# Minibinder variants against dephospho-CoA kinase

The target is dephospho-CoA kinase from Alphaproteobacteria.

Target sequence: MTRPTIIGLTGSIGMGKSTVAAMFAEAGIPVFDADAEVRAMQGPGGELVPAIEAAFPGSTGPNGVDRDRLGHQVFADKAALARLEAIVHPAVAAKRAAFLERHHDKRAVVFDIPLLFERGGHESVDRIVVVSAPEAVQRARVLARSGMTVEKFEHIYGLQLHDSEKRARADHVIDTGTSLDQTRAQVAELIATL

Starting binder: GLEKFKILFKYFREDGITPEEFLQIMFSQGVSKEALYELIKDSAKNAGQLFDVLWVLLIHDRDVFRYVMEEFIEYFKRNQ

A model of the two together, with the target as the first chain:
């Protein structure tokens, strides 16, 4: 049984990872973002909402899971924690499994993995794609965020794993310091190697 | 120490960085699960802020997630 090449997509703050993920999707390479799936599952109409409300009465409302109310109940004891884990872990696993089954005939899929290098996710992927941009571009993008200052950016930049270290460990680097069309061409070129 | 990381947690709380970005930085600096627990405990104002970070841990590192959760359970028992 043939399975798709699994691409792990990652990058530091401000490097344009979401833009590149969208370009993969536009080119017909499916993208799985576990963080986005969990946000949807606990949001309005999300599939976790009924199970969480049943296990933790009063922990949900019209906007989905209320994290503050849920937290108060889950922090009560280890049995409550076990009930939460028994609900959420299988749901996340099912989303991942359904994604892989739905796309079993694709040449590749992308997993959007923010902590790929930091928490060992690189061992579970076939190729590592790092999204990168020149420091000046990264800086400009981060400083455009509401509430961001030069001092905050300099502090964050000084604490991150250096982008050059991530690029050195990547199988492919996508440079978002270029035009969108040129970034898209880099994605297309990478796909051609699959 | 942890003082440089407490400021980073404040940035996360103030929407300057995402919980994923916060954890990316913490782990890139080699912050232990024990230190991460202490940082979050000292910095978070409510259960919602704790869970914003904990949801990311639940997805990306179940062992650290469980460790931090169990420490908070014990903490809240002691500080009812």
């Amino acid at each position: 049984m043939t399975r798709p090449t699994i691409i792990g997509l990652t990058g530091s703050i401000g490097m344009g990872k979401s833009t590149v993920a969208a370009m993969f999707a536009e080119a017909g390479i499916p993208v799985f973002d576990a963080d986005a799936e969990v946000r949807a599952m606990q949001g309005p109409g999300g599939e976790l909402v009924p199970a969480i409300e049943a296990a933790f009465p009063g922990s949900t409302g019209p906007n989905g899971v209320d994290r503050d109310r849920l937290g108060h109940q889950v922090f009560a004891d280890k049995a409550a924690l076990a009930r939460l884990e028994a609900i959420v872990h299988p749901a996340v696993a099912a989303k991942r499994a359904a994604f892989l089954e739905r796309h079993h005939d694709k040449r590749a899929v992308v997993f959007d993995i923010p902590l790929l290098f930091e928490r060992g996710g690189h061992e579970s992927v076939d190729r590592i794609v790092v999204v990168s941009a020149p420091e000046a571009v990264q800086r400009a993008r981060v400083l455009a965020r509401s509430g961001m200052t030069v001092e905050k950016f300099e502090h964050i930049y000084g604490l991150q794993l250096h982008d050059s270290e991530k690029r050195a460990r990547a199988d492919h680097v996508i440079d978002t310091g270029t035009s969108l069309d040129q970034t898209r061409a880099q994605v297309a070129e990478l796909i051609a190697t699959l | 120490g942890l003082e440089k990381f407490k400021i980073l947690f404040k940035y996360f709380r103030e929407d300057g960085i995402t919980p994923e970005e916060f954890l990316q930085i913490m782990f890139s600096q080699g912050v232990s699960k024990e230190a991460l627990y202490e940082l979050i405990k000292d910095s978070a104002k409510n259960a919602g802020q704790l869970f914003d970070v904990l949801w990311v841990l639940l997805i990306h590192d179940r062992d650290v997630f469980r460790y931090v959760m169990e420490e908070f359970i014990e903490y809240f028992k002691r500080n009812q």

All structures and binding effects described here are computed predictions rather than measurements.

## Design 1: G16L/M69G

Relative to the starting binder, G16L/M69G is predicted to strengthen binding. In a binder loop, L16 keeps glycine's backbone hydrogen bond to target R145 and adds a side chain that rests against target G147, M148 and K152. In helix 5, G69 gives up most of methionine's contact with target V74, F75 and L81. The added loop packing plausibly outweighs that loss, although neither replacement is tested alone. This design becomes the reference, the best so far and the basis for subsequent replacements.

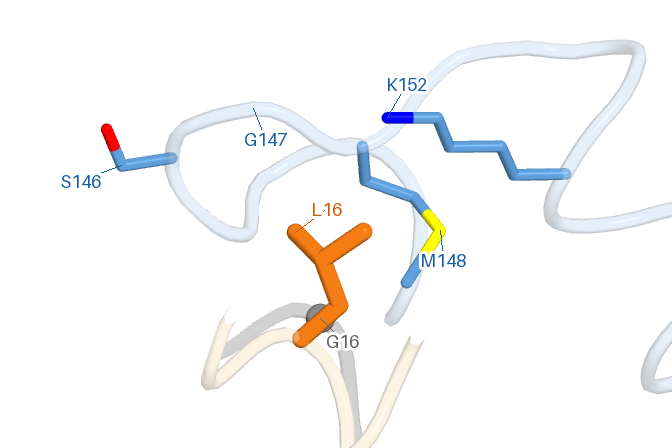
G16L beside target S146, G147, M148 and K152, with the old side chain in gray, the new one in orange and target residues in blue. Throughout, dashed lines are the polar contacts of just the one model drawn; the text follows the consensus of the predictions, so the two can differ.

## Design 2: F65M/I73V

Making F65M/I73V in helix 5 gives a predicted loss. In the reference, binder F65 lies against target L81 and E85, and binder I73 against target F75, D77, K78 and L81. With the replacements the binder shifts: M65 meets target R96, I113 and S124, while V73 has no stable partner. The original pair may help hold this helix in place, and both stay.

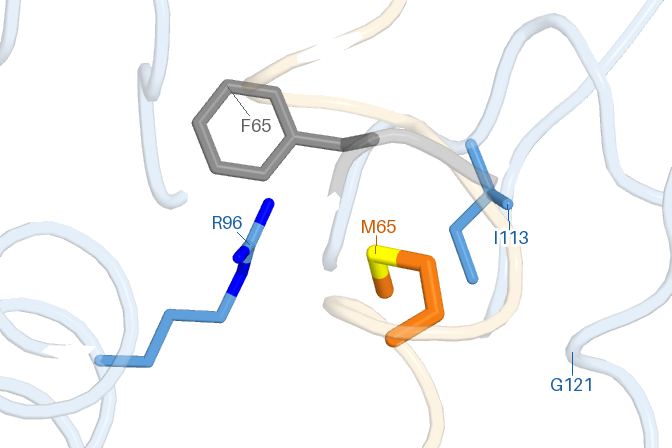
F65M near target R96, I113 and G121, with the old binder overlaid on the new pose.

## Design 3: N46H/H60D

The modelled interaction gets much weaker with N46H/H60D. Binder loop residue N46 only grazes target D68, and H46 finds no lasting contact. In helix 4, H60 hydrogen-bonds to target D35, whereas D60 pairs with target R96 in a displaced binder. Repulsion between the new carboxylate and target D35 is a possible cause, but the two replacements cannot be separated. Neither is kept.

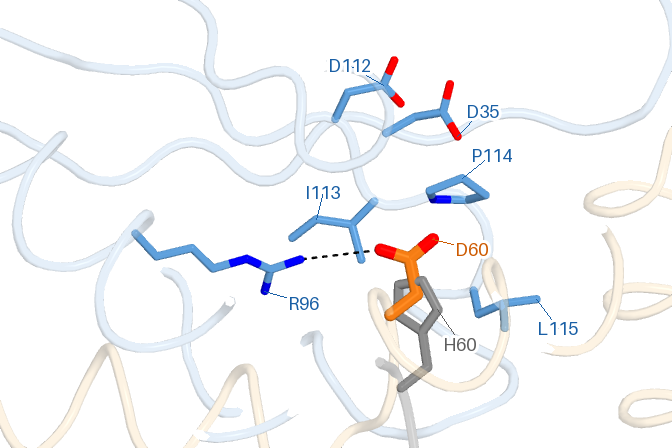
H60D with target D35, R96 and the stretch from D112 to L115.

## Design 4: R62K

R62K, in helix 5, is predicted to be harmless but brings no gain. Arginine forms a salt bridge with target E85 and a hydrogen bond with target H89; lysine simply leans on H89. Nearby, binder L58 picks up contacts with target L84 and H89, which may compensate. The reference keeps R62.

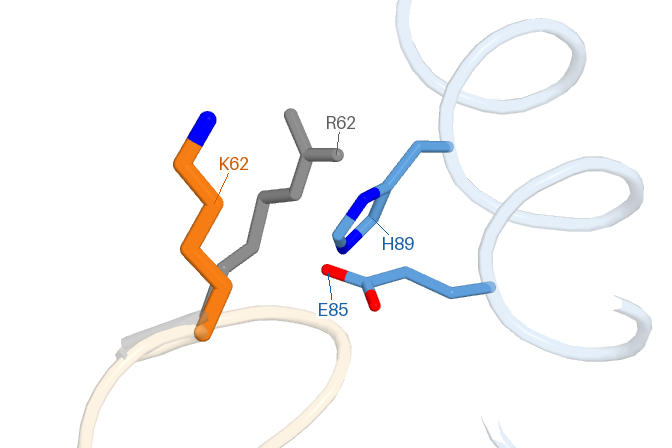
R62K next to target E85 and H89.

## Design 5: L16M

Predicted binding is essentially unchanged by L16M. Methionine in this binder loop touches the same target residues as leucine, G147, M148 and K152, and preserves the backbone hydrogen bond to target R145. Either medium-sized hydrophobic side chain seems to suit the site, and L16 stays.

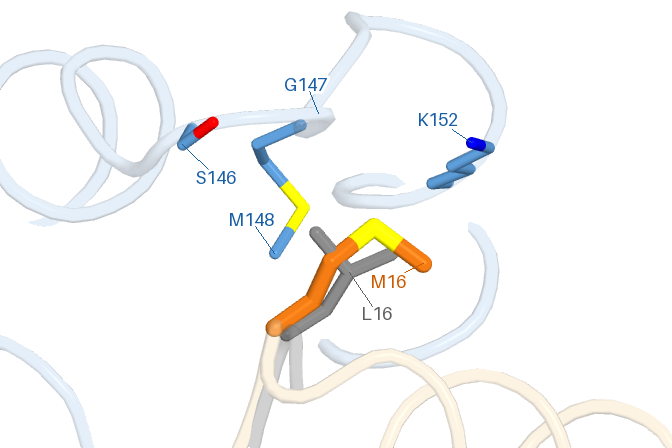
L16M alongside target S146, G147, M148 and K152.

## Design 6: W55F

W55F, in helix 4, is predicted to boost binding. Phenylalanine retains tryptophan's contacts with target V38, Q42 and V88, but loses the contact with target L84 and the hydrogen bond to Q42. Those losses do not explain a gain. The smaller ring may let the helix settle differently, as the backbone hydrogen bond from binder G48 moves from target D68 to R67. The reference is now G16L/W55F/M69G.

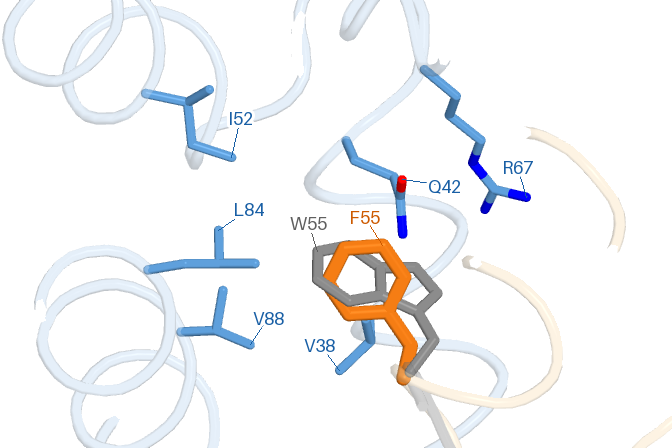
W55F among target V38, Q42, R67, L84 and V88.

## Design 7: L50I/I73V

With L50I/I73V, the modelled interaction stays about as strong. I50 in helix 4 meets target F75 just as leucine does. In helix 5, the shorter V73 still reaches target F75, D77 and K78, but no longer L81. Both replacements preserve a branched hydrophobic side chain, which probably explains the tolerance. Neither is carried forward.

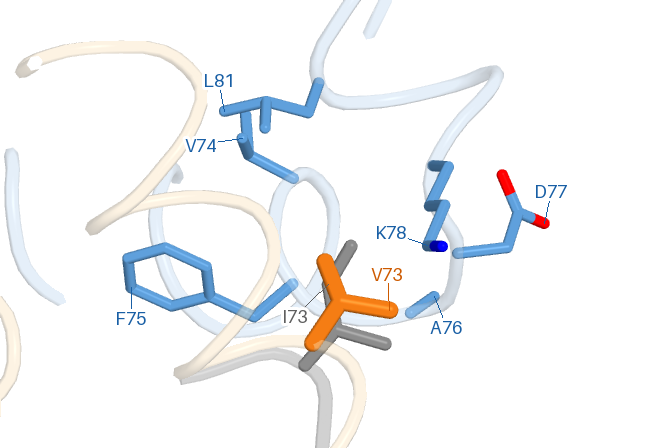
I73V facing target F75, D77, K78 and L81.

## Design 8: E20L

E20L, in helix 2, is predicted to diminish binding. Binder E20 sits near the like charge of target D35, but also forms a salt bridge with target R39. Leucine removes both interactions and lies against target P114 and L115, while binder L23 loses its own contact with L115. The salt bridge appears to be worth more than relief from the repulsion, and E20 is retained.

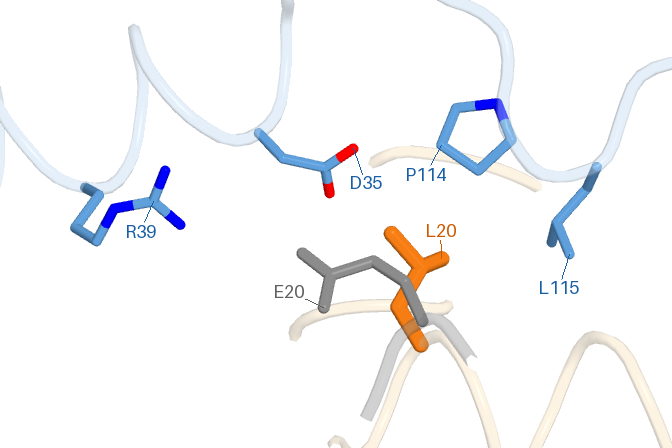
E20L with target D35, R39, P114 and L115.

## Design 9: F65M

On its own, F65M produces a large predicted loss. As in design 2, the binder changes position, and this helix 5 residue leaves target L81 and E85 for R96, I113 and S124. Methionine is also hydrophobic, so the flat, rigid shape of phenylalanine may be what matters. The result also makes F65M the likelier cause of the loss in design 2. The reference keeps F65.

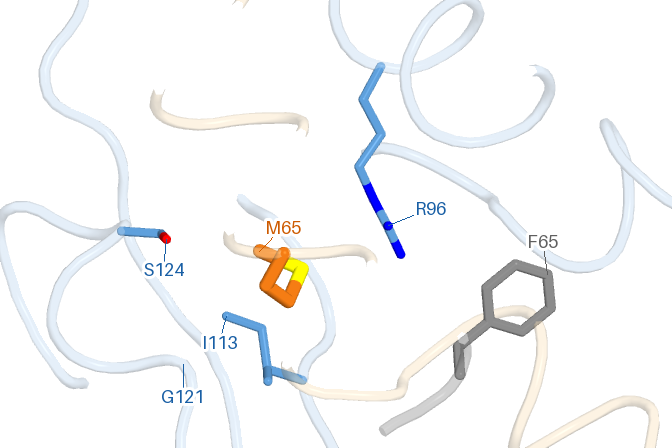
F65M near target R96, I113, G121 and S124, with the old binder superimposed on the new pose.

## Design 10: F51M

F51M, in helix 4, is predicted to be roughly neutral. Methionine covers the same target residues as the ring, R67, L70, G71 and F75, and also reaches V74. Flexible hydrophobic bulk seems sufficient here, in contrast to the same exchange at binder position 65. The reference is unchanged.

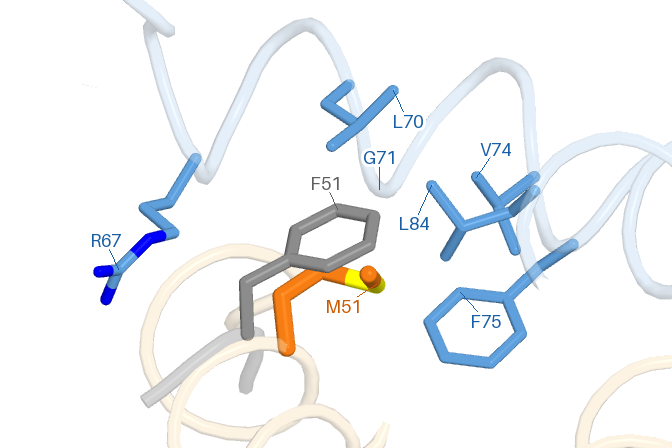
F51M against target R67, L70, G71, V74 and F75.

## Design 11: E20L/F65S

E20L/F65S is predicted to weaken binding greatly. L20 in helix 2 touches target P114 but cannot form the salt bridge to target R39. In helix 5, the small, polar S65 loses the contacts with target L81 and E85 and merely brushes S124 as the binder moves. Both positions are sensitive to single replacements, so both may contribute. The pair is not kept.

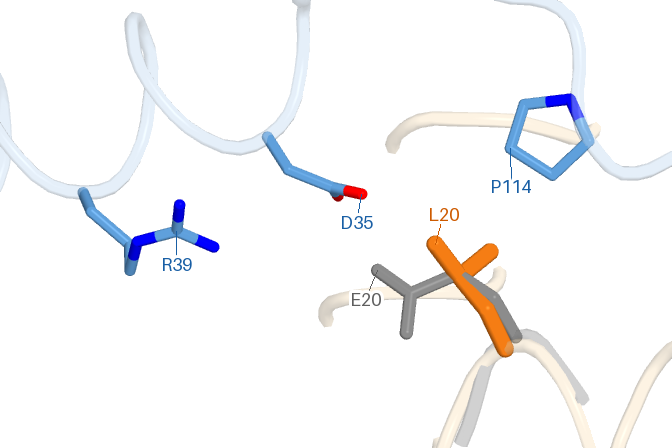
E20L beside target D35, R39 and P114.

## Design 12: F27D

The modelled interaction gets weaker with F27D. From helix 2, the binder's phenylalanine spreads across target L115, E118 and R119, whereas aspartate reaches only L115. It offers less surface and brings a negative charge toward target E118, either of which could account for the loss. F27 stays.

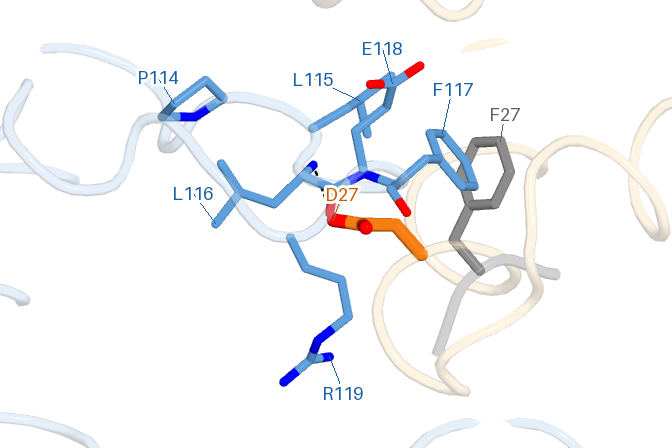
F27D along the target segment from P114 to R119.

## Design 13: S28F/F55E

A large predicted loss follows from S28F/F55E. In helix 2, S28 makes only glancing contact, while F28 lies against target L159, Q160 and L161. In helix 4, E55 still touches target V38 and gains a hydrogen bond to target Q42 and a salt bridge to R67, but loses V88. Placing a charge on this partly hydrophobic patch may cost more than the new bonds return, though the bulky F28 could also be responsible. Neither is adopted.

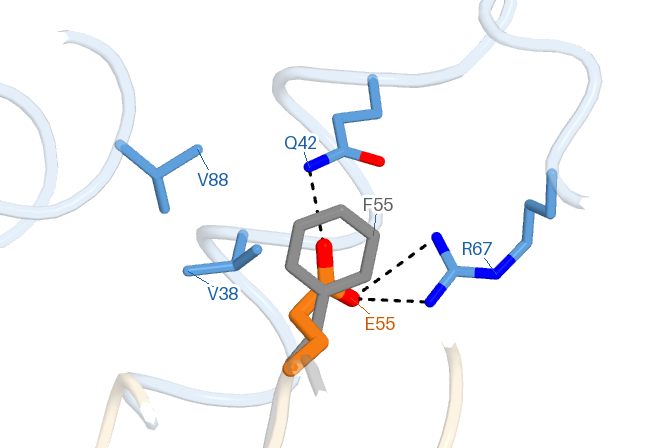
F55E among target V38, Q42, R67 and V88.

## Design 14: L50I

L50I alone makes no appreciable difference to predicted binding. Either isomer at this helix 4 position rests on target F75, suggesting that the contact is insensitive to where the side chain branches. This agrees with design 7, and the reference keeps L50.

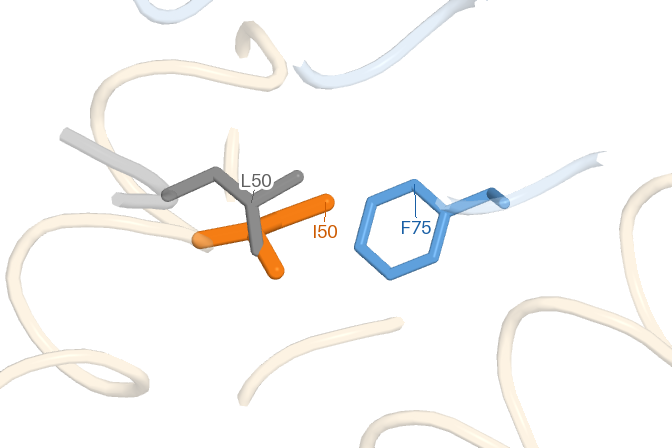
L50I next to target F75.

## Design 15: D61Q/I73E

D61Q/I73E is predicted to be very harmful. Binder loop residue D61 forms a salt bridge with target R119, whereas neutral Q61 hydrogen-bonds to target E85 and H89 in a rearranged complex. In helix 5, E73 leaves isoleucine's site at target F75, D77, K78 and L81 and pairs with target R3. Loss of the original charge pair, the hydrophobic contact or both may unseat the binder. The reference stands.

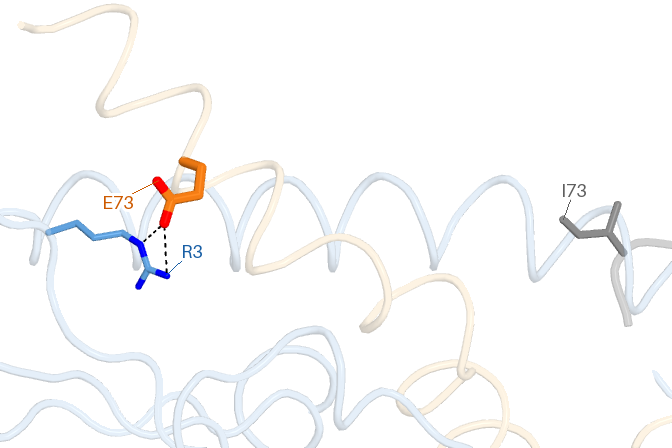
I73E near target R3, with the old binder overlaid on the new pose.

## Design 16: F27R/F51G

Combining F27R/F51G is predicted to diminish binding sharply. R27 in helix 2 keeps contact with target E118 but loses L115 and R119. In helix 4, G51 has no side chain to cover target R67, L70, G71 and F75, and glycine may also loosen the helix. Lost hydrophobic packing is a likely cause, though each replacement's share is unknown. Neither is retained.

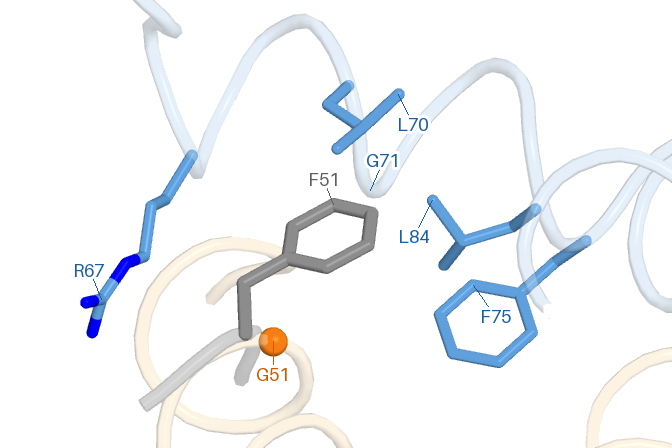
F51G opposite target R67, L70, G71, F75 and L84.

## Final design: G16L/W55F/M69G

Design 6 is the best overall, with a large predicted gain over the starting binder and a confidently modelled interface.

Final sequence: GLEKFKILFKYFREDLITPEEFLQIMFSQGVSKEALYELIKDSAKNAGQLFDVLFVLLIHDRDVFRYVGEEFIEYFKRNQ

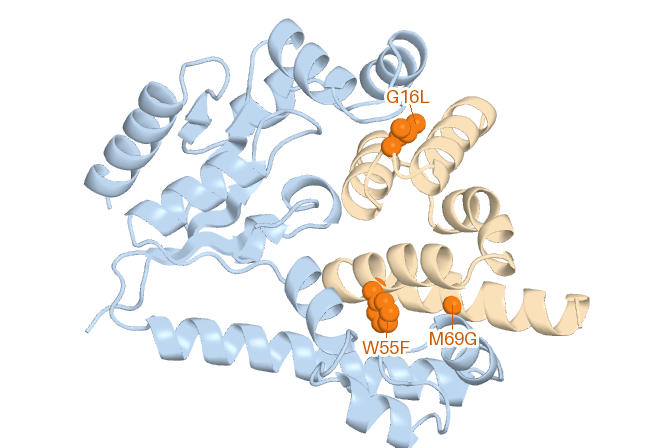
The whole final complex, with the target in pale blue, the binder in pale orange and the G16L/W55F/M69G replacements as orange spheres.

## What the predictions favor

The predictions favor hydrophobic side chains spread across the binder's face. Position 16 suits leucine or methionine against target M148 and K152, and position 27 suits phenylalanine over target L115, E118 and R119. On helix 4, position 50 accepts leucine or isoleucine, position 51 accepts phenylalanine or methionine, and position 55 prefers phenylalanine to tryptophan beside target V38 and V88. On helix 5, position 65 favors phenylalanine against target L81 and E85, while isoleucine or valine appears adequate at position 73.

Among polar contacts, the models favor keeping binder E20 paired with target R39. Binder H60 with target D35, and binder D61 with target R119, also look worth preserving, although that evidence comes only from paired replacements.

The clearest replacements to avoid are F65M, E20L and F27D, each predicted to be harmful alone. Acidic residues at binder positions 55, 60 and 73, arginine at 27, glycine at 51 and serine at 65 are suspect, since each belongs to a pair with a large predicted loss. New salt bridges do not rescue predicted binding in these designs when hydrophobic contacts are lost or the binder shifts.